# A nanobody against a pyridoxamine 5'-phosphate oxidase domain protein

A glycine, lying between two leucines in a loop, marks this site on a pyridoxamine 5'-phosphate oxidase N-terminal domain-containing protein. Having no side chain, it leaves its backbone open to a binder, here a 118-residue nanobody.

Target sequence: MNIPEKVIKLLNSQEATKVLTSVSTTGIPHTVVIGSTMAPQPDLICAAEVMMHTTAKNFKNNPNVAVLVVKDMESYQVIGKVKDHQTEGSLFETMKKELEKLGLPCKGVWLFEPLEVYDQSAGSTAGKKIA

Starting nanobody: EVQLVESGGGLVQAGGSLRLSCAASGFSVSSAIIGWYRQAPGKQRVVVASISDDTPYIWPDSVKGRFTISRDNAKNTVYLQMNSLKPEDTAVYYCAKIYDGDLLLEHWGQGTQVTVSS

A model of the two together, with the target as the first chain:
């Protein structure tokens, strides 16, 4: 499904905090900040694999993922599923090059399919499904 | 408090060697990505090397084969060994802790000057 434009803008902002939640096979959540998280197109989210341990293990065994993007009082949650893990191709090489400028290796790129989007901004709209 | 202290810079003739040290406190170097960066006069600070899970990375082609990065977990210190130095390696060298999660280059040292004379 397509993510609303305002959510895409925040996901692609360097000023926003991006948080990924993965789930083990027994239902235990694992939440980490992954600053490389972005929407390369309206129906896709990706994150670079640099030092993922538990997160990568969970993605291999449970496709359920939640992405939270936050800046100031504005926040959105995207519920999705793991779609792919790429270690080659144009998206991978693009992300690898950007990370290399910072001195970070890129072991791969995880791709997620958005399923639901919620407004989690502080205020009266918190918890509303917006897609 | 996270601190990084660089040392080992100085004046060296072209072809010489220097070993830079980055002594860390307030965190374990084994649990982080530590990088060496340099800033030549009038230029932007750029990455030279980094180390993650004991895997070294040397980023610019111009220093590959001449520079190596290593760490000593017992001393909580990261090293940049610079061999076959050239005048174009003249810069202030900084170490920094790199956070994968935030992509932040946080907790810089004060820098150490390396000057390579021809």
């Amino acid at each position: 499904m397509n993510i609303p434009e305002k959510v895409i803008k925040l996901l692609n902002s360097q000023e926003a905090t991006k948080v990924l939640t993965s789930v083990s096979t027994t239902g235990i959540p694992h939440t980490v900040v992954i600053g490389s998280t972005m929407a390369p197109q309206p129906d896709l989210i990706c994150a670079a694999e640099v030092m993922m341990h538990t997160t990568a293990k969970n993605f291999k065994n449970n496709p359920n993922v939640a992405v939270l993007v936050v800046k100031d009082m504005e926040s959105y949650q995207v519920i999705g599923k793991v779609k792919d893990h790429q270690t080659e191709g144009s998206l991978f090489e693009t992300m690898k090059k950007e990370l290399e400028k910072l001195g970070l290796p890129c072991k791969g790129v995880w791709l997620f399919e958005p399923l639901e989007v919620y407004d989690q901004s502080a205020g009266s709209t918190a918890g509303k499904k917006i897609a | 408090e996270v601190q990084l202290v660089e040392s080992g810079g100085g004046l060296v003739q072209a072809g010489g060697s220097l070993r830079l040290s980055c002594a860390a406190s307030g965190f374990s170097v084994s649990s982080a990505i530590i990088g060496w960066y340099r800033q030549a006069p009038g230029k932007q600070r750029v990455v030279v090397a980094s180390i993650s899970d004991d895997t070294p990375y040397i980023w610019p082609d111009s220093v590959k084969g001449r520079f190596t990065i290593s760490r000593d977990n017992a001393k909580n210190t990261v090293y940049l060994q610079m061999n076959s130095l050239k005048p174009e390696d003249t810069a202030v060298y900084y170490c920094a802790k790199i956070y994968d999660g935030d992509l932040l280059l946080e907790h810089w040292g004060q820098g150490t000057q390396v000057t390579v004379s021809s």

Every structure and outcome here comes from computation rather than measurement. Numbering runs sequentially along each chain, not by an antibody scheme. All substitutions are in the binder, and each round modifies the running best, initially the starting nanobody.

## CDR3 and CDR2 along the target's loops

Round 1 makes Leu103Phe, replacing a CDR3 leucine that rests against target Gly35, Ser36 and Leu102. Does this leave the target bound more firmly?

Prediction: No, less firmly. The variant has no reliable placement; the rigid ring may fit poorly between these loops.

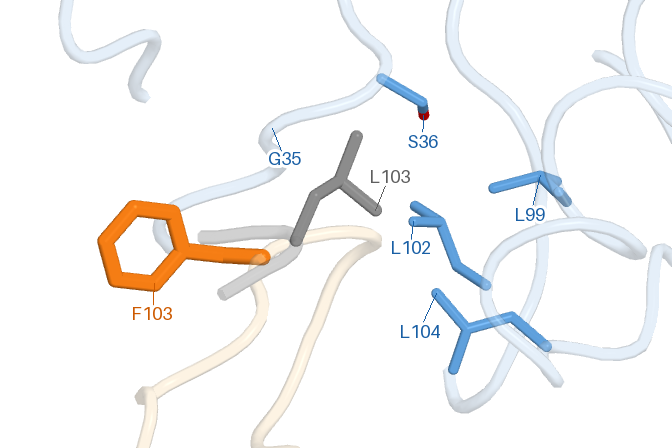
Leu103Phe overlaid on the earlier pose, with the old side chain gray, the new one orange, and target residues including Gly35, Ser36 and Leu102 blue. Dashes in these pictures mark polar contacts in a single prediction; only those that persist from model to model count as bonds in the text.

Round 2 makes Tyr57Trp+Asp102Ile. Tyr57 in CDR2 leans on target Pro105, while Asp102 in CDR3 grazes target Val33 and Gly35. Does the pair compromise recognition?

Prediction: Yes, severely. No dependable complex emerges, and either substitution could be responsible.

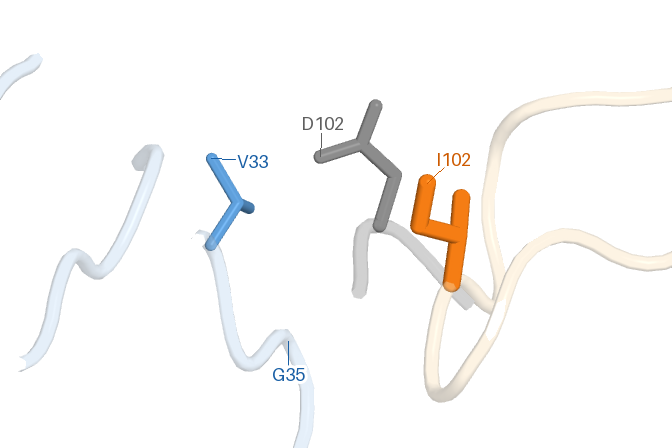
Asp102Ile overlaid on the earlier pose, beside target Val33 and Gly35.

Round 3 makes Gly101Tyr+Leu103Asn in CDR3. The glycine shares a backbone hydrogen bond with target Gly35, and the leucine meets target Gly35, Ser36 and Leu102. Would binding be expected to rise or fall?

Prediction: Neither; it likely stays about level, so the start is kept. Tyr101 covers target Val32 and Val33 and bonds backbone to backbone with Ile34, while Asn103 only skims the target. A gain may be cancelling a loss.

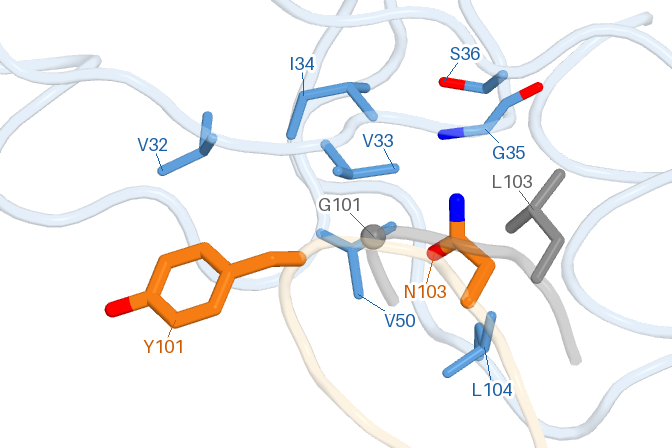
Gly101Tyr+Leu103Asn with target Val32, Val33, Ile34, Gly35 and Ser36.

Round 4 makes Asp53Val+Trp59Gly in CDR2. The aspartate brushes target Met51 and His53; the tryptophan lies across target Glu100, Gly103 and Leu104. What happens to target engagement?

Prediction: It probably weakens. The binding geometry is uncertain, but losing the broad ring is a plausible cause, though the two changes are not separated.

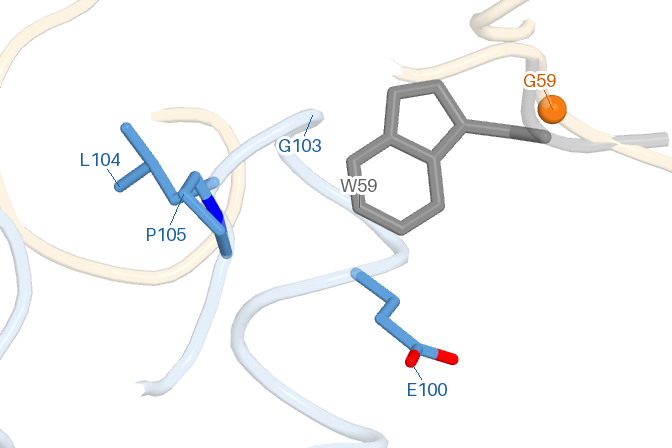
Trp59Gly overlaid on the earlier pose, with target Glu100, Gly103, Leu104 and Pro105.

Round 5 makes Ser52Ile+Ile98Ser. Ser52 in CDR2 just reaches target Met51, and Ile98 in CDR3 presses on target Gly103 and Leu104. Is the target held more firmly?

Prediction: No, less firmly. There is no trustworthy pose to inspect, but serine at 98 may give up useful nonpolar packing.

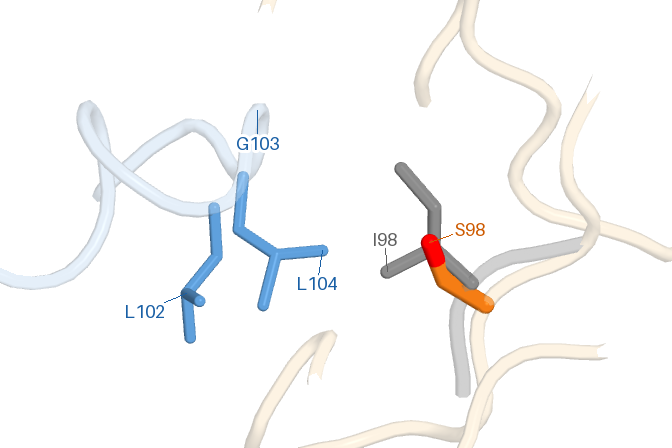
Ile98Ser overlaid on the earlier pose, with target Leu102, Gly103 and Leu104.

Round 6 makes Trp59Gln alone, replacing the ring over target Glu100, Gly103 and Leu104. Does recognition suffer?

Prediction: Yes, it suffers. No clear docking arrangement results. A flexible, polar glutamine presumably cannot replace a broad, flat surface against the loop.

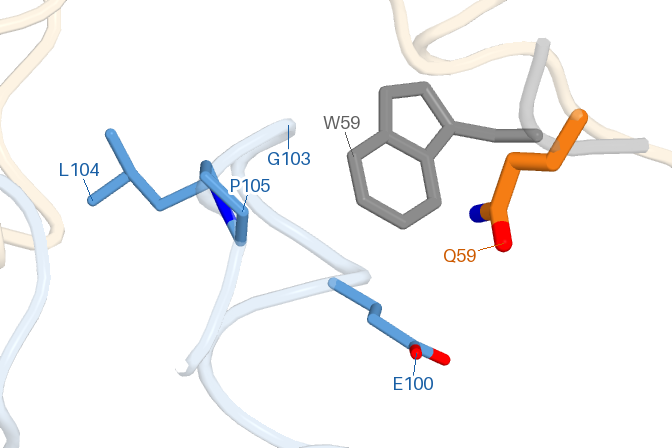
Trp59Gln overlaid on the earlier pose, with target Glu100, Gly103, Leu104 and Pro105.

Round 7 makes Leu103Asn alone, at the contact with target Gly35, Ser36 and Leu102. Should this raise or lower binding?

Prediction: Lower it, most likely. The pose is uncertain, but lost hydrophobic contact is a reasonable explanation. This also suggests that Gly101Tyr makes up for Leu103Asn in round 3.

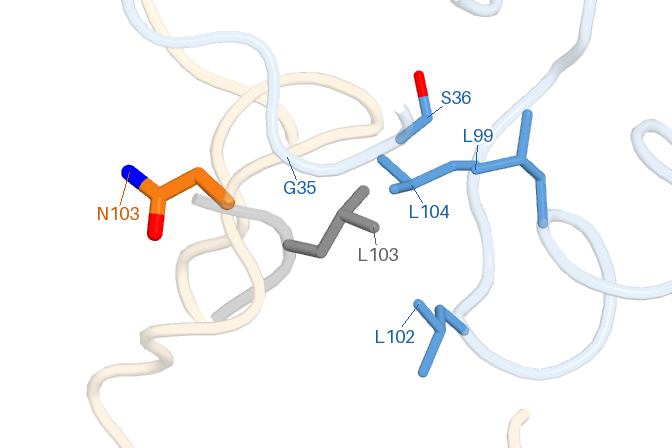
Leu103Asn overlaid on the earlier pose, near target Gly35, Ser36 and Leu102.

## Around target Met51 and the Val32–Val33 strand

Round 8 makes Ser52Phe+Gly101Arg. The serine lightly touches target Met51, and the glycine bonds to the backbone of target Gly35. What follows for engagement?

Prediction: Probably much stronger engagement, and this becomes the running best. Phe52 settles against target Val50, Met51 and Pro105. Arg101 keeps the backbone bond and lies along target Val32 and Val33, presumably using its nonpolar stem. The pose shifts, adding packing of binder Tyr37, Ser50 and Asp100 against target Leu102, Gly103 and Leu104, respectively. Burying more hydrophobic surface may explain the gain, which belongs to the pair.

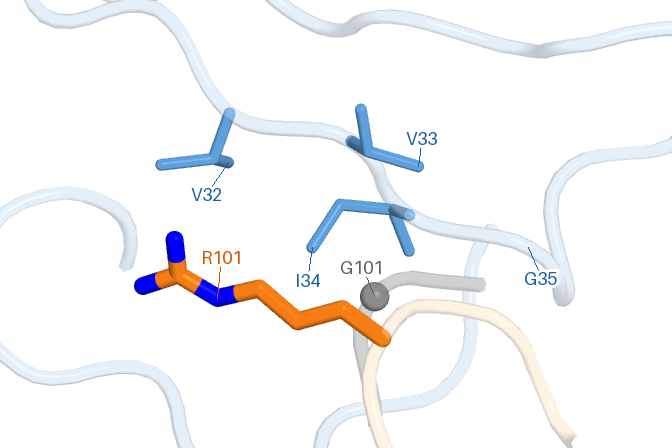
Gly101Arg with target Val32, Val33, Ile34 and Gly35.

Round 9 makes Arg101Ser+Leu103Tyr. The arginine covers target Val32 and Val33, and the leucine meets target Gly35, Ser36 and Leu102. Is the target bound more firmly than by the running best?

Prediction: No, far less firmly. Ser101 keeps the backbone bond but loses target Val32. Tyr103 adds packing with target Leu99 and Leu104 and a hydrogen bond to the Ser36 backbone. Other contacts rearrange, with binder Ser50, Asp100 and Leu105 losing packing on the target's Gly103 loop. These losses may outweigh the additions.

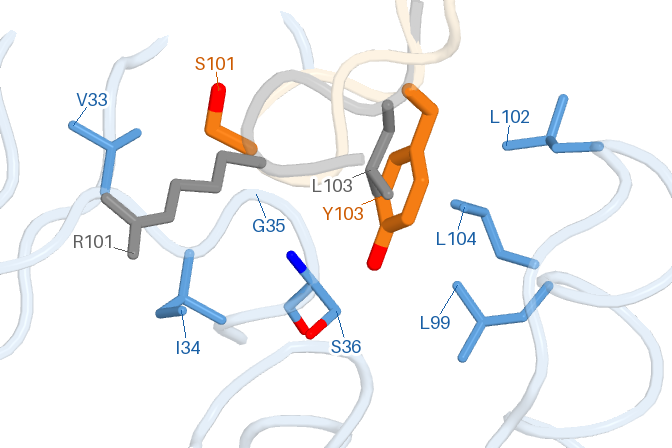
Arg101Ser+Leu103Tyr with target Val33, Gly35, Ser36, Leu99, Leu102 and Leu104.

Round 10 makes Phe52Ala+Tyr57Thr. Both rings touch target Pro105, and the phenylalanine also meets Val50 and Met51. Is recognition compromised?

Prediction: Yes, it is. Ala52 scarcely reaches target Met51, and Thr57 makes no lasting contact. Together, the shorter side chains seem to leave this nonpolar patch uncovered.

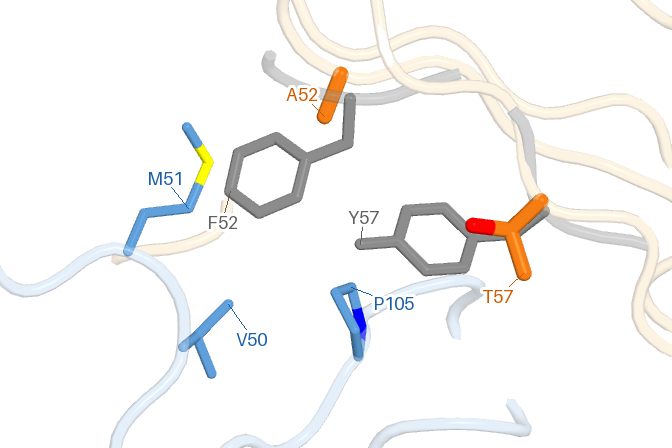
Phe52Ala+Tyr57Thr with target Val50, Met51 and Pro105.

## The target's Gly103 loop and its neighbours

Round 11 makes Trp59Tyr+Leu103Thr. The tryptophan now spans target Glu100, Gly103, Leu104 and Pro105; the leucine still meets target Gly35, Ser36 and Leu102. Would binding rise or fall?

Prediction: Fall sharply, most likely. The complex cannot be modelled with confidence. Both replacements are smaller and more polar, so both contacts may loosen.

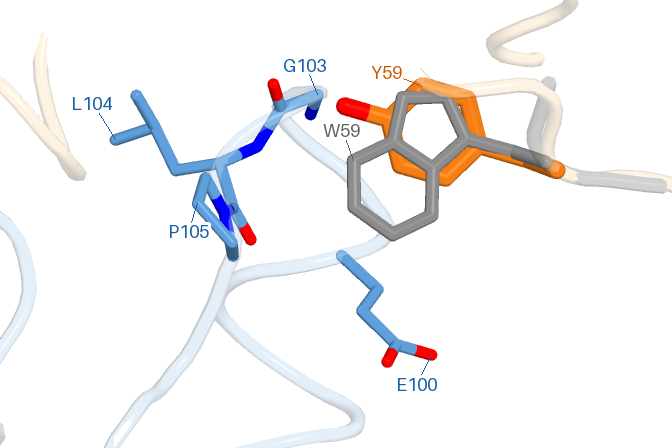
Trp59Tyr overlaid on the earlier pose, with target Glu100, Gly103, Leu104 and Pro105.

Round 12 makes Ile98Ser alone, where isoleucine sits against target Gly103 and Leu104. What is the consequence for engagement?

Prediction: Probably weaker engagement. Ser98 only grazes target Leu102 and Leu104. Binder Asp100 leaves target Leu104 for Val50 and hydrogen bonds to the Gly35 and Met51 backbones, apparently too little to repay the lost hydrophobic packing.

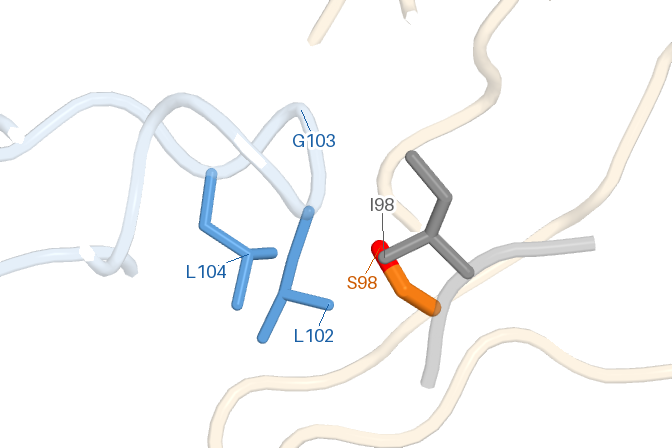
Ile98Ser with target Leu102, Gly103 and Leu104.

Round 13 makes Phe52Gln, replacing the ring against target Val50, Met51 and Pro105. Does the nanobody hold on more firmly?

Prediction: No, about as firmly, and Phe52 stays. Gln52 retains target Met51, which binder Asp100 now also contacts. The ring appears dispensable when a side chain is long enough to pack there.

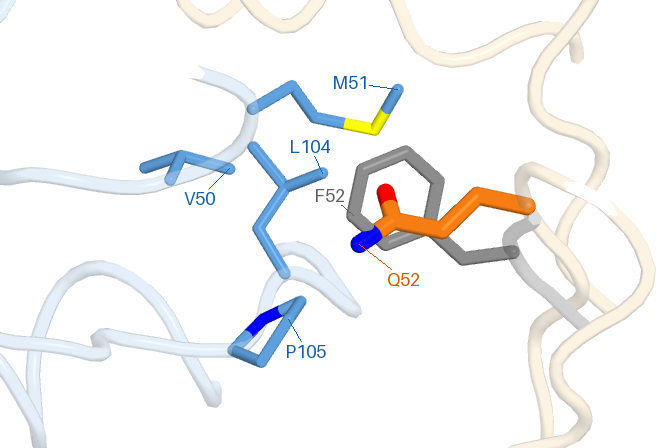
Phe52Gln with target Val50, Met51, Leu104 and Pro105.

Round 14 makes Ile33Val+Ser50His. Ile33 in CDR1 touches target Leu104, while Ser50 in CDR2 nestles against target Gly103 and hydrogen bonds to its backbone. Does this impair recognition?

Prediction: Yes, greatly. No convincing pose is found. Histidine may be too bulky so near the backbone, although shortening the isoleucine could also contribute.

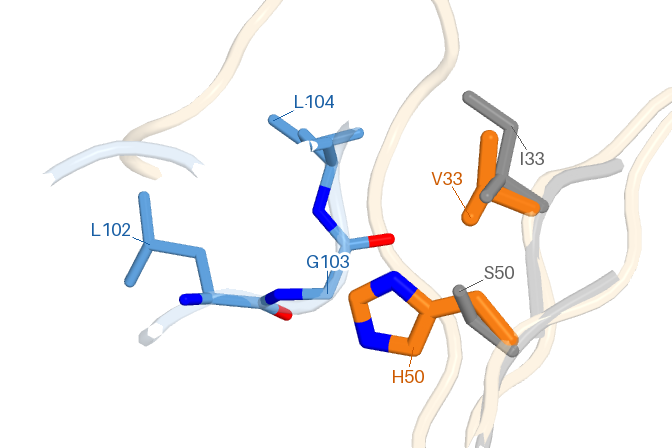
Ile33Val+Ser50His overlaid on the earlier pose, with target Leu102, Gly103 and Leu104.

Round 15 makes Trp59Glu+Arg101His. The tryptophan covers target Glu100 and Gly103 through Pro105, and the arginine covers target Val32 and Val33. Should binding go up or down?

Prediction: Far down, most likely. The new contacts are uncertain. Exchanging a ring for a negative charge near target Glu100 could be costly, but the histidine's share is unknown.

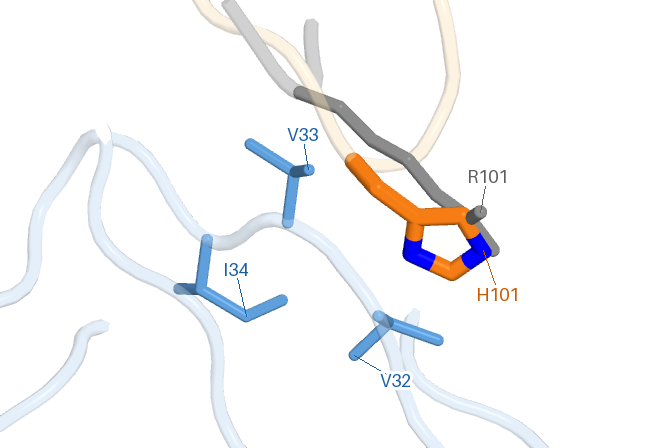
Arg101His with target Val32, Val33 and Ile34.

## The tip of CDR3

Round 16 makes Asp102Leu, where the binder's aspartate only brushes target Val33. How does engagement respond?

Prediction: It probably strengthens, and the substitution joins the running best. The leucine touches Val33 just as lightly, so contacts do not explain the gain. Shedding a charge beside a nonpolar strand may help; if so, the loss in round 2 would reflect Tyr57Trp or isoleucine's different shape.

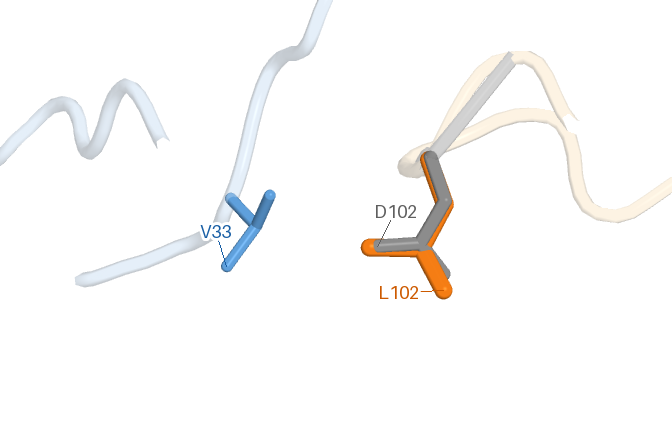
Asp102Leu beside target Val33.

Round 17 makes Arg101Leu. The arginine now rests on target Val32 and keeps its backbone bond to Gly35. Is the target bound more firmly?

Prediction: No, less firmly, so Arg101 stays. Leucine makes the same contacts, which leaves the decline unexplained.

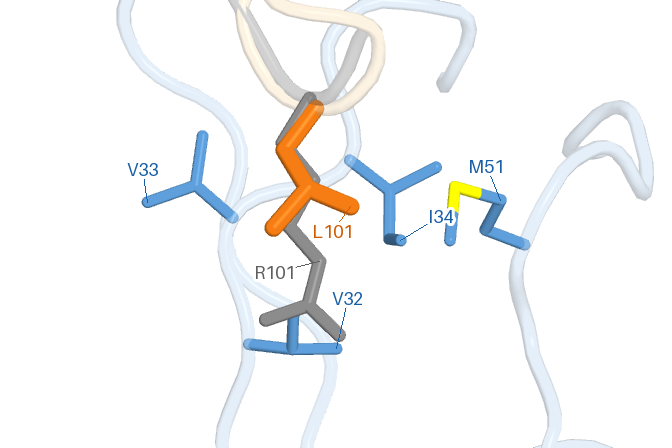
Arg101Leu with target Val32, Val33, Ile34 and Met51.

## The whole interface

The best design carries Ser52Phe+Gly101Arg+Asp102Leu. It is predicted to bind far better than the start, with moderate confidence in its modelled interface.

Final sequence: EVQLVESGGGLVQAGGSLRLSCAASGFSVSSAIIGWYRQAPGKQRVVVASIFDDTPYIWPDSVKGRFTISRDNAKNTVYLQMNSLKPEDTAVYYCAKIYDRLLLLEHWGQGTQVTVSS

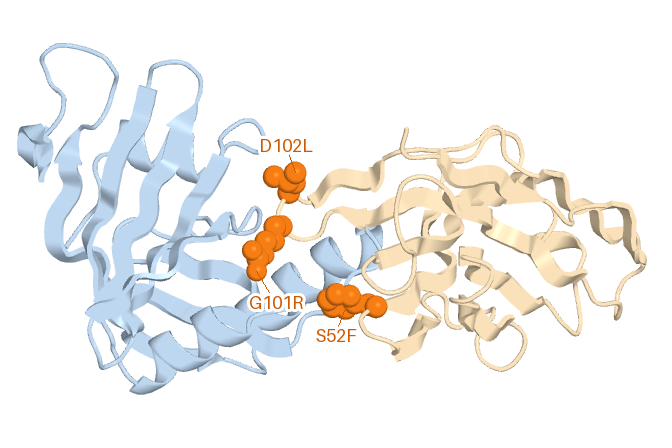
The final complex, with the target pale blue, the binder pale orange, and the side chains of Ser52Phe+Gly101Arg+Asp102Leu as orange spheres.

The predictions favor a binder that encloses the target's Gly103 loop with a broad ring at 59 and aliphatic side chains at 98 and 103, while binder Tyr37 and the small Ser50 hydrogen bond to the target backbone. Nearby, they favor phenylalanine or glutamine at binder position 52 to reach target Met51, with Tyr57 retained against target Pro105. At the CDR3 tip, they prefer arginine to leucine at 101, and leucine to aspartate at 102.

They argue against removing the binder's Trp59 ring, putting small polar residues at 98 or 103, placing a ring at 103 and, less certainly, adding bulk at 50.